Engineer: Two sequences to work from.
The target, a DUF1579 domain-containing protein from Amycolatopsis: MDERLIGLWSDRMLYPSDVESAELAFRGDGSGWLYWSSWSTEFTVSRYTWAAFTPGKLALKFHRTLGGTWSIDDGVTRHDVESDEKEESVVEVGYEITPGEDPFGSPVTLLSLDRPLDDHLAGSRFAWAEKPESLSDPSADAPRPDPSNPR
The starting binder, a 78-residue miniprotein: RRFGVFSKERRRLLFQLKEKLDEAFERPELREAFKRIYREVAGRDDPQEARREYLRRIIEAAEKRGIDFSEYYPLLER

Predicted structure:
Amino acid sequence: MDERLIGLWSDRMLYPSDVESAELAFRGDGSGWLYWSSWSTEFTVSRYTWAAFTPGKLALKFHRTLGGTWSIDDGVTRHDVESDEKEESVVEVGYEITPGEDPFGSPVTLLSLDRPLDDHLAGSRFAWAEKPESLSDPSADAPRPDPSNPR
Amino acid sequence: RRFGVFSKERRRLLFQLKEKLDEAFERPELREAFKRIYREVAGRDDPQEARREYLRRIIEAAEKRGIDFSEYYPLLER
Repeated sequence: MDERLIGLWSDRMLYPSDVESAELAFRGDGSGWLYWSSWSTEFTVSRYTWAAFTPGKLALKFHRTLGGTWSIDDGVTRHDVESDEKEESVVEVGYEITPGEDPFGSPVTLLSLDRPLDDHLAGSRFAWAEKPESLSDPSADAPRPDPSNPR
Repeated sequence: RRFGVFSKERRRLLFQLKEKLDEAFERPELREAFKRIYREVAGRDDPQEARREYLRRIIEAAEKRGIDFSEYYPLLER
């Protein structure tokens, strides 16, 4: 298992427009998610299990995709889930982890895939964003009768 | 992935808007403006609020330099 993957990777600001963005989260327990969102308030969270036992090869087994809209409520992003679908699909991609730069010349650590994970994504590169200790699923993991916290 | 929650037309417009802004970024005067705006919004607490403000301001900067974005204004409505 390539432990360098464990954490949060984001393509935010690797593409200076930032009209849409994707985040890949890899937890140490083999769980994770792909979070996609747009400036026009769309989002999806596609939950997967992952493995990287073969050098440079990443396997993702998607099992659930939530989708809907986001909004800003009192300065905080809220996610309203409008669809919730189980799936069974596997994606295998090659990857490299290398030093690089964002569009403004600042150094970043890049995760580069040999193809996009989904045709809705802007590309196949992500910058290291966050240590695994602070990872939060952008949408709720469990039923919530309380509408004030969609996570 | 096939589980989009919104119309294919909105996603097409988002892709076109992205391409147009990426092309605008290649102009040196706009690259400097985008960089300044990015730094100015970086202190906001909420990432989506920061992105919304960033995008509003880079579109405004590009429009001041004669690039028309009116075709994409429907993306700002829910």
Where on the target does the binder sit?

Analyst: On a face built from strands and neighboring loops. The target offers aromatic surface there (Trp36, Trp39, Trp70, Phe104), acidic side chains (Asp18, Glu20, Glu42) and polar ones (Ser21, Ser40). The binder covers it mainly with helices 1 and 3, helped by its opening loop, helix 2 and its C-terminal end. Structures and binding outcomes alike are computed, not measured, so whether any version really binds is unknown.

Engineer: Round one. If glycine in place of Phe34 and leucine in place of Arg51 were the only differences from the parent, would binding remain the same?

Analyst: Yes, it is predicted to remain about the same, so the parent stays. Phe34, on helix 2, packs against the target's Phe104, and glycine has no side chain to do so. Arg51, on helix 3, hydrogen-bonds to the target's Ser21 and Ser37 but lies near its Arg12, a like charge; leucine keeps only the packing on Trp39. The pose also shifts, and the binder's Lys8 gains a salt bridge with the target's Asp119, which may offset some losses.

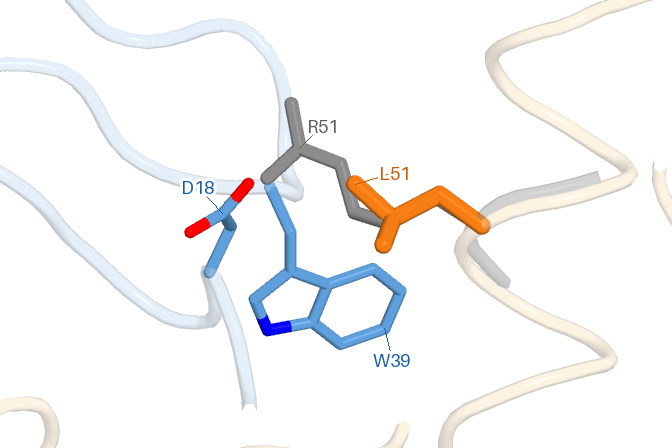
Leucine in place of the binder's Arg51, with the old binder laid onto the new pose: old side chain gray, new one orange, target residues Asp18 and Trp39 blue. Dashes in these pictures mark polar contacts in a single prediction; only those that persist from model to model count as bonds in the text.

Engineer: What happens to affinity for the target when arginine in place of Lys18 and asparagine in place of Arg27 are introduced into the binder?

Analyst: Predicted affinity holds steady, and the parent is unchanged. Lys18, on helix 1, packs on the target's Tyr15 and Val19; arginine keeps Val19. Both side chains are long and positive, which probably explains the tolerance. Residue 27 sits in a loop and has no steady target contact either way.

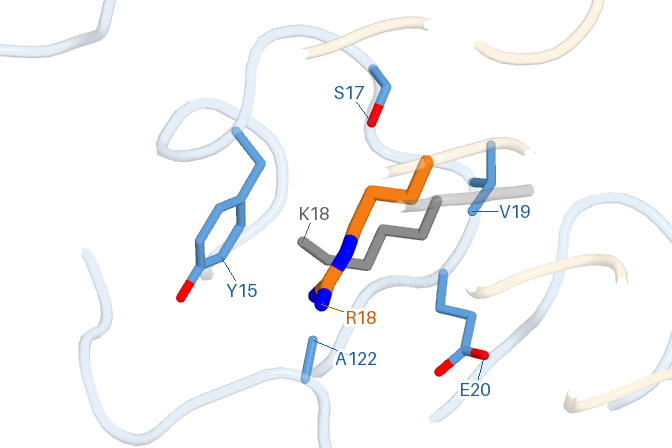
Arginine in place of the binder's Lys18, with the target's Tyr15, Ser17, Val19, Glu20 and Ala122.

Engineer: Does the pair isoleucine in place of Leu14 and threonine in place of Ile58 weaken the interaction between the binder and the target?

Analyst: Yes, it is predicted to weaken it, and the parent stays. Leu14, on helix 1, packs on the target's Val19, where isoleucine makes only slight contact. Ile58, on helix 3, packs on the target's Ser17, and threonine loses that. Poorer hydrophobic packing is a likely reason, but the round can't say which substitution costs more.

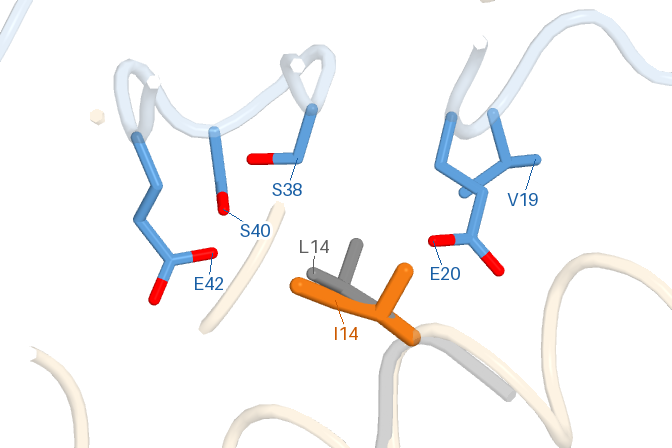
Isoleucine in place of the binder's Leu14, with the target's Val19, Glu20, Ser38, Ser40 and Glu42.

Engineer: I'm curious whether phenylalanine in place of Leu75 leaves the target bound more firmly than the parent does.

Analyst: No, just as firmly, by prediction, so the parent stays. Residue 75, on helix 4, packs on the target's Ser40 as leucine and still does as phenylalanine. Both are hydrophobic, and the extra bulk finds no new partner.

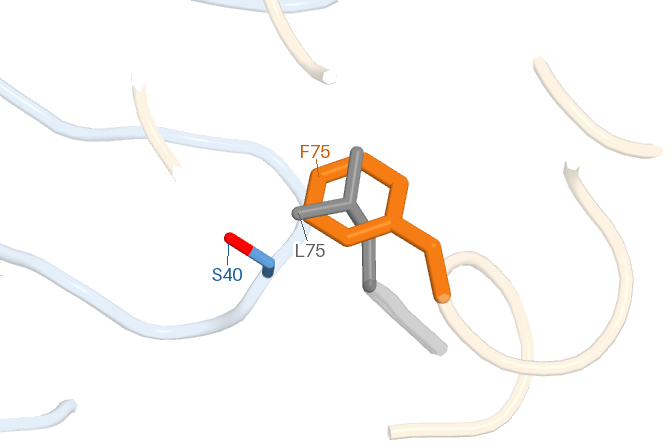
Phenylalanine in place of the binder's Leu75, with the target's Ser40.

Engineer: Assuming the variant with aspartate in place of Pro47 were built, would it beat the parent at binding the target?

Analyst: Probably not; it is predicted to fall short, and the parent stays. Pro47 opens helix 3, and its backbone hydrogen-bonds to the target's Arg12. That bond disappears, and aspartate only grazes Ile72, a greasy neighbor that likely offers a charged group little.

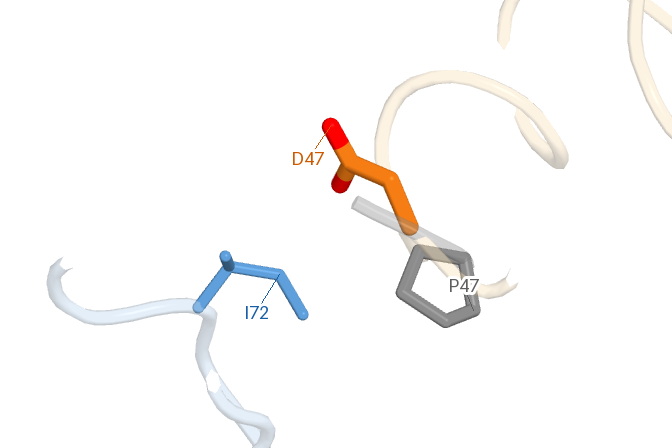
Aspartate in place of the binder's Pro47, with the old binder laid onto the new pose and the target's Ile72.

Engineer: Does lysine in place of Phe15 turn this into a better or a worse binder?

Analyst: A better binder, by prediction, and lysine 15 is carried forward. Phe15, on helix 1, has no steady target contact. Lysine forms a salt bridge with the target's Glu20 and hydrogen-bonds to the backbone of His120. Opposite charges meeting is the likely benefit. Elsewhere, the binder's Arg51 now forms a salt bridge with the target's Asp18.

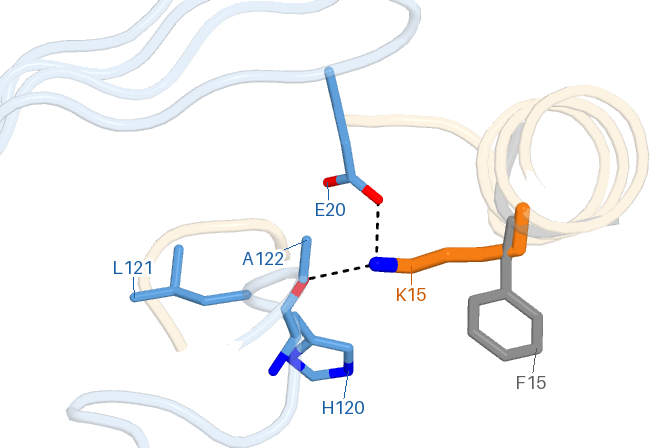
Lysine in place of the binder's Phe15, with the target's Glu20, His120, Leu121 and Ala122.

Engineer: With that as the parent, if phenylalanine in place of Val5 were the only difference, would binding remain the same?

Analyst: Yes, it is predicted to remain about the same; the parent stays. Val5, in the opening loop, packs on the target's Ser83. Phenylalanine keeps that and adds Glu82, whose acidic group probably gains little from an aromatic ring.

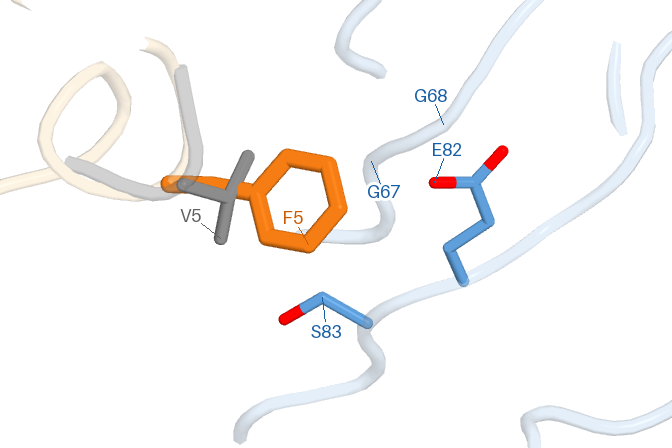
Phenylalanine in place of the binder's Val5, with the target's Gly67, Gly68, Glu82 and Ser83.

Engineer: What happens to affinity for the target when asparagine replaces Arg2?

Analyst: Predicted affinity falls, by a large margin, and the parent stays. Arg2, near the start of the chain, forms salt bridges with the target's Glu87 and Asp118 and packs on Phe62 and Thr65. Asparagine offers just a hydrogen bond to Glu85. Losing a positive charge among acidic residues is the likely cost, even though the binder's Arg1 picks up Glu87.

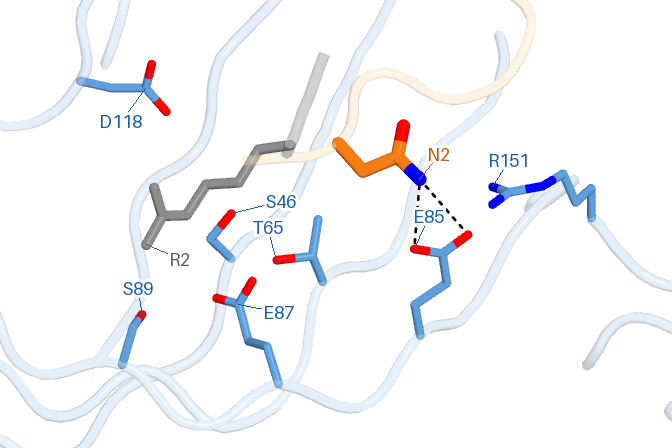
Asparagine in place of the binder's Arg2, with the target's Ser46, Thr65, Glu85, Glu87, Ser89, Asp118 and Arg151.

Engineer: Does glutamine in place of Arg51 weaken the interaction?

Analyst: Yes, it is predicted to weaken it greatly; the parent stays. In this parent, Arg51 has a salt bridge with the target's Asp18, hydrogen bonds to Ser21 and Ser37, and packing on Trp39. Uncharged glutamine keeps only Asp18, through a hydrogen bond and packing. Leucine was tolerated here in round one, but there the starting arginine had no salt bridge to lose, and a second substitution and a shifted pose came along.

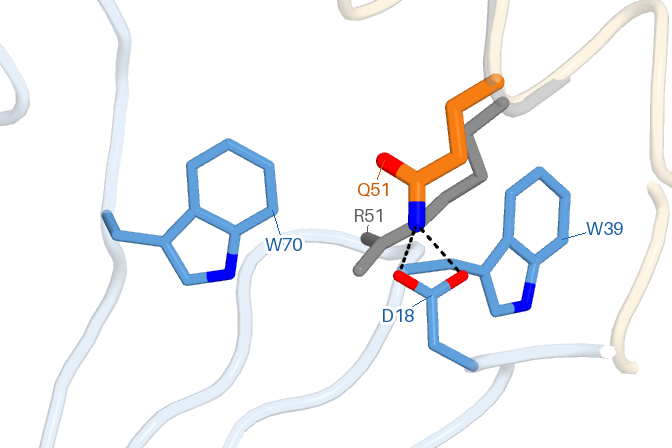
Glutamine in place of the binder's Arg51, with the old binder laid onto the new pose and the target's Asp18, Trp39 and Trp70.

Engineer: I'd like to know whether alanine in place of Val5 leaves the target bound more firmly than the parent does.

Analyst: No, less firmly, by prediction, and the parent stays. Alanine loses the packing on the target's Ser83, probably because it is too small. Elsewhere, the binder's Arg10 loses a salt bridge with the target's Glu42.

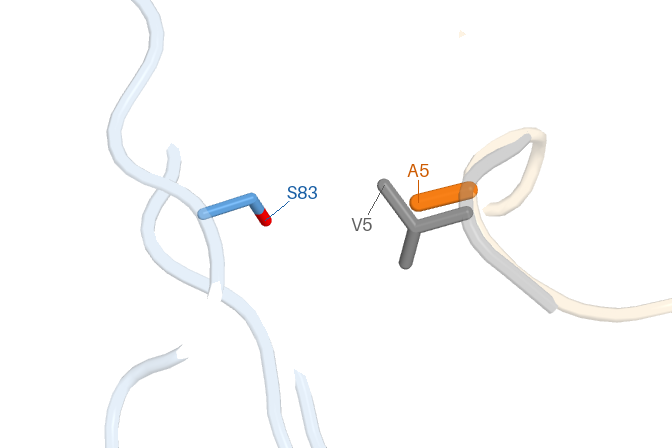
Alanine in place of the binder's Val5, with the target's Ser83.

Engineer: Assuming arginine in place of Gln48 were built in, would the variant beat the parent?

Analyst: Probably not; it is predicted to fall far short, so the parent stays. Gln48, on helix 3, hydrogen-bonds to the target's Tyr35 and Ser37 and packs on Trp70 and Thr77. Arginine swaps these for a hydrogen bond to Thr77 and packing on Ile72. The larger, charged side chain seems a poor replacement, and the binder's Lys15 also loses its polar contacts.

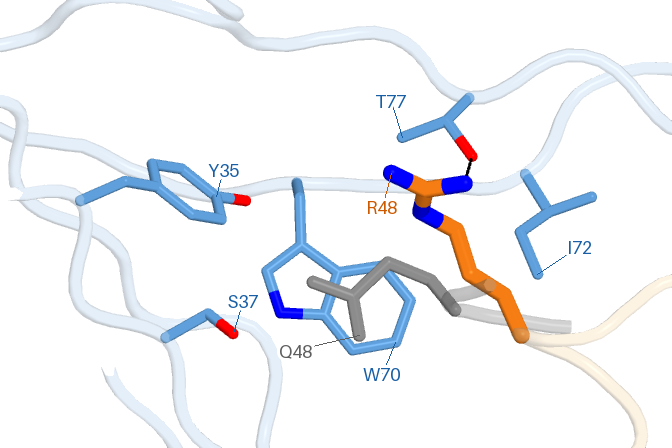
Arginine in place of the binder's Gln48, with the target's Tyr35, Ser37, Trp70, Ile72 and Thr77.

Engineer: Does leucine in place of Lys35 make a better or a worse binder?

Analyst: A worse binder, by prediction; the parent stays. Residue 35, on helix 2, packs on the target's Phe104 with either side chain, so its own contact doesn't explain the drop. Nearby, the binder's Phe34 loses its packing on Phe104.

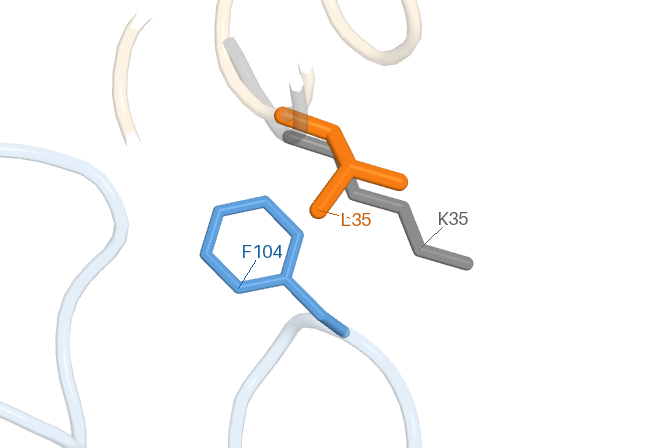
Leucine in place of the binder's Lys35, with the target's Phe104.

Engineer: If valine in place of Phe6 were the only difference from the parent, would binding remain the same?

Analyst: No, it is predicted to increase, and valine 6 is carried forward with lysine 15. Phe6, in the opening loop, packs on the target's Trp36, Glu42, Phe43, Thr44 and Gly68; valine keeps Trp36 and Glu42. Lys15 also loses its salt bridge with Glu20. With fewer contacts overall, the contacts don't explain the gain.

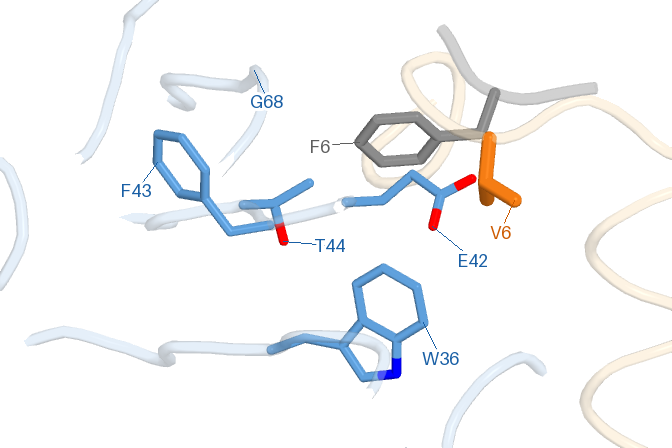
Valine in place of the binder's Phe6, with the target's Trp36, Glu42, Phe43, Thr44 and Gly68.

Engineer: What happens to affinity when leucine in place of Glu19 and tyrosine in place of Arg52 join that parent?

Analyst: Predicted affinity rises, and both are carried forward. Arg52, on helix 3, hydrogen-bonds to the backbone of the target's Ser40 and packs on Trp70; tyrosine packs on Trp39 instead, a plausible aromatic match. Glu19, on helix 1, touches nothing steadily, and leucine only brushes Tyr15 and Ala122. The pose shifts, the binder's Arg2 loses its salt bridge with Glu87, and the two substitutions' shares can't be separated.

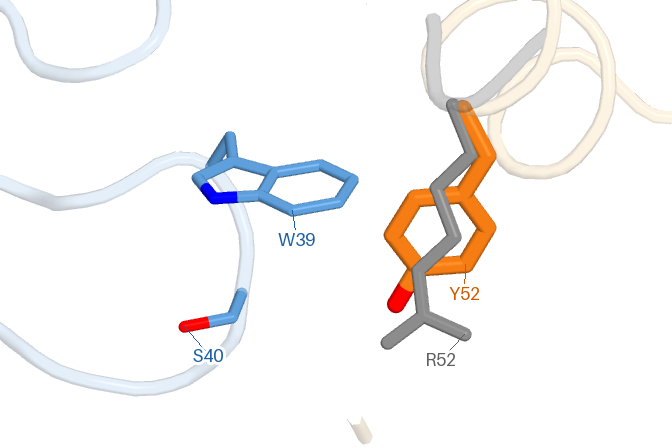
Tyrosine in place of the binder's Arg52, with the old binder laid onto the new pose and the target's Trp39 and Ser40.

Engineer: Do asparagine in place of Arg44 and serine in place of Asp45 weaken the interaction?

Analyst: No, it is predicted to be essentially unaffected; the parent stays. Both positions lie in a loop without steady target contact, before or after, which fits the flat result.

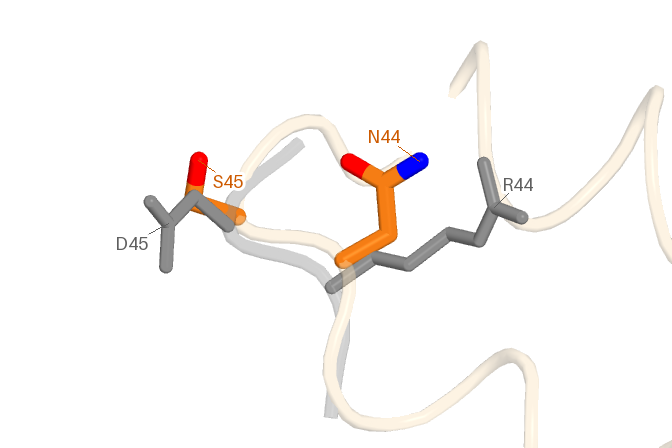
Asparagine in place of the binder's Arg44 and serine in place of Asp45, with no target residue close enough to be drawn.

Engineer: And do phenylalanine in place of Val5 and alanine in place of Asp22 leave the target bound more firmly than the parent does?

Analyst: No, just as firmly, by prediction, and the parent stays. Val5 has no steady contact in this pose; phenylalanine packs on the target's Thr44, Gly67 and Ser83. Asp22, on helix 1, packs on Tyr15 and Pro16, and alanine keeps only Pro16. Gains and losses may cancel, though the pair can't show that.

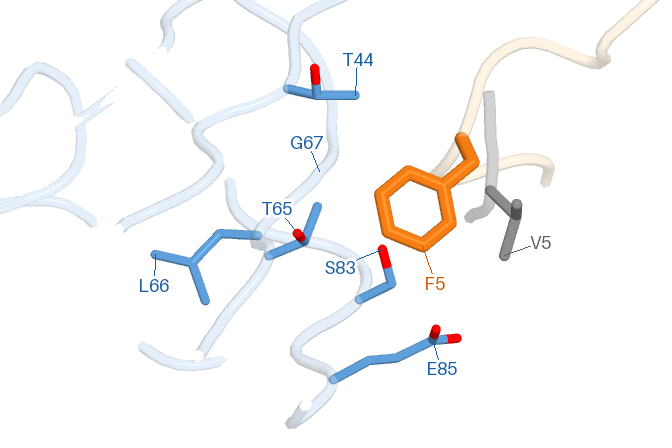
Phenylalanine in place of the binder's Val5, with the target's Thr44, Thr65, Leu66, Gly67, Ser83 and Glu85.

Engineer: Assuming serine in place of Asp45 were built alone, would it beat the parent?

Analyst: Probably not; they are predicted to be even, and the parent stays. Neither side chain reaches the target steadily, so little should change.

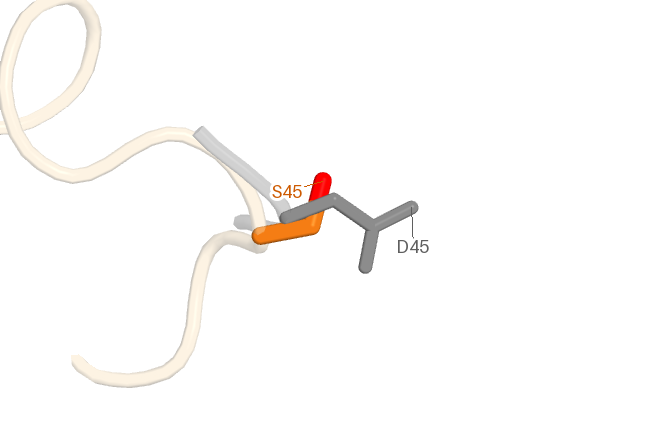
Serine in place of the binder's Asp45, with no target residue close enough to be drawn.

Engineer: Does alanine in place of Lys8 give a better or a worse binder?

Analyst: Neither; it is predicted to stay comparable, and the parent stays. Lys8, on helix 1, packs on the target's His120, and alanine loses that. The contact seems to matter little, perhaps because the binder's Phe3 now packs on His120.

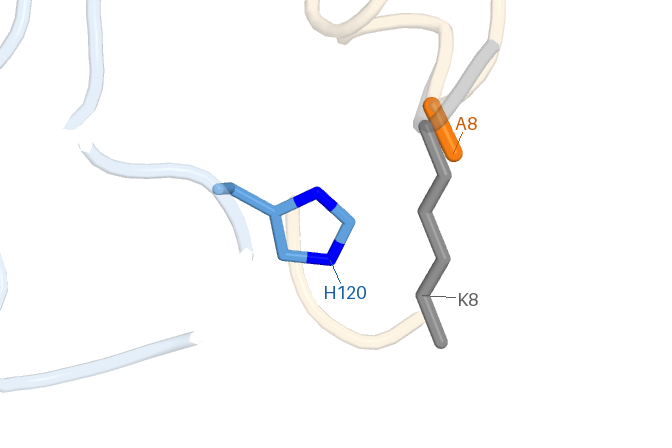
Alanine in place of the binder's Lys8, with the target's His120.

Engineer: That completes the rounds. Which design is best overall?

Analyst: The one with lysine 15, valine 6, leucine 19 and tyrosine 52, predicted to bind far better than the start.
The best design: RRFGVVSKERRRLLKQLKLKLDEAFERPELREAFKRIYREVAGRDDPQEARYEYLRRIIEAAEKRGIDFSEYYPLLER

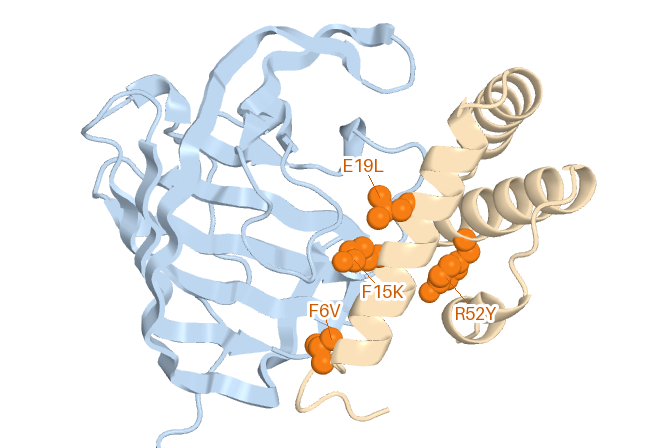
The whole final complex, target pale blue and binder pale orange, with the side chains that differ from the start as orange spheres.

Engineer: What does this target want from a binder?

Analyst: The predictions favor helices 1 and 3 as the core of the interface. On helix 1, they favor a long, positive side chain at 15; in the final pose it reaches the target's Asp119 backbone, Leu121 and Ala122. Position 18 also suits a positive chain, with lysine meeting Asp11 and Glu20. Leucine at 14 packs on Glu20 and Trp36; isoleucine there is doubtful, having been tried only alongside threonine 58.

On helix 3, they favor arginine at 51 to pair with Asp18, glutamine rather than arginine at 48, and proline rather than aspartate at 47. Tyrosine at 52 suits Trp39, though its benefit is not separated from leucine 19's.

In the opening loop, valine beats phenylalanine at 6, while 5 accepts valine or phenylalanine but not alanine. Lysine is preferred to leucine at 35, for reasons the contacts leave open. Replacing Arg2 with asparagine looks costly in an earlier parent, but Arg2 loses contacts in the best pose, so its importance there is uncertain.

What to avoid is removing positive charge that faces the target's acids, or trimming side chains that fill the surface. Positions 8, 45 and 75 tolerate the changes tried, leaving room to adjust other properties.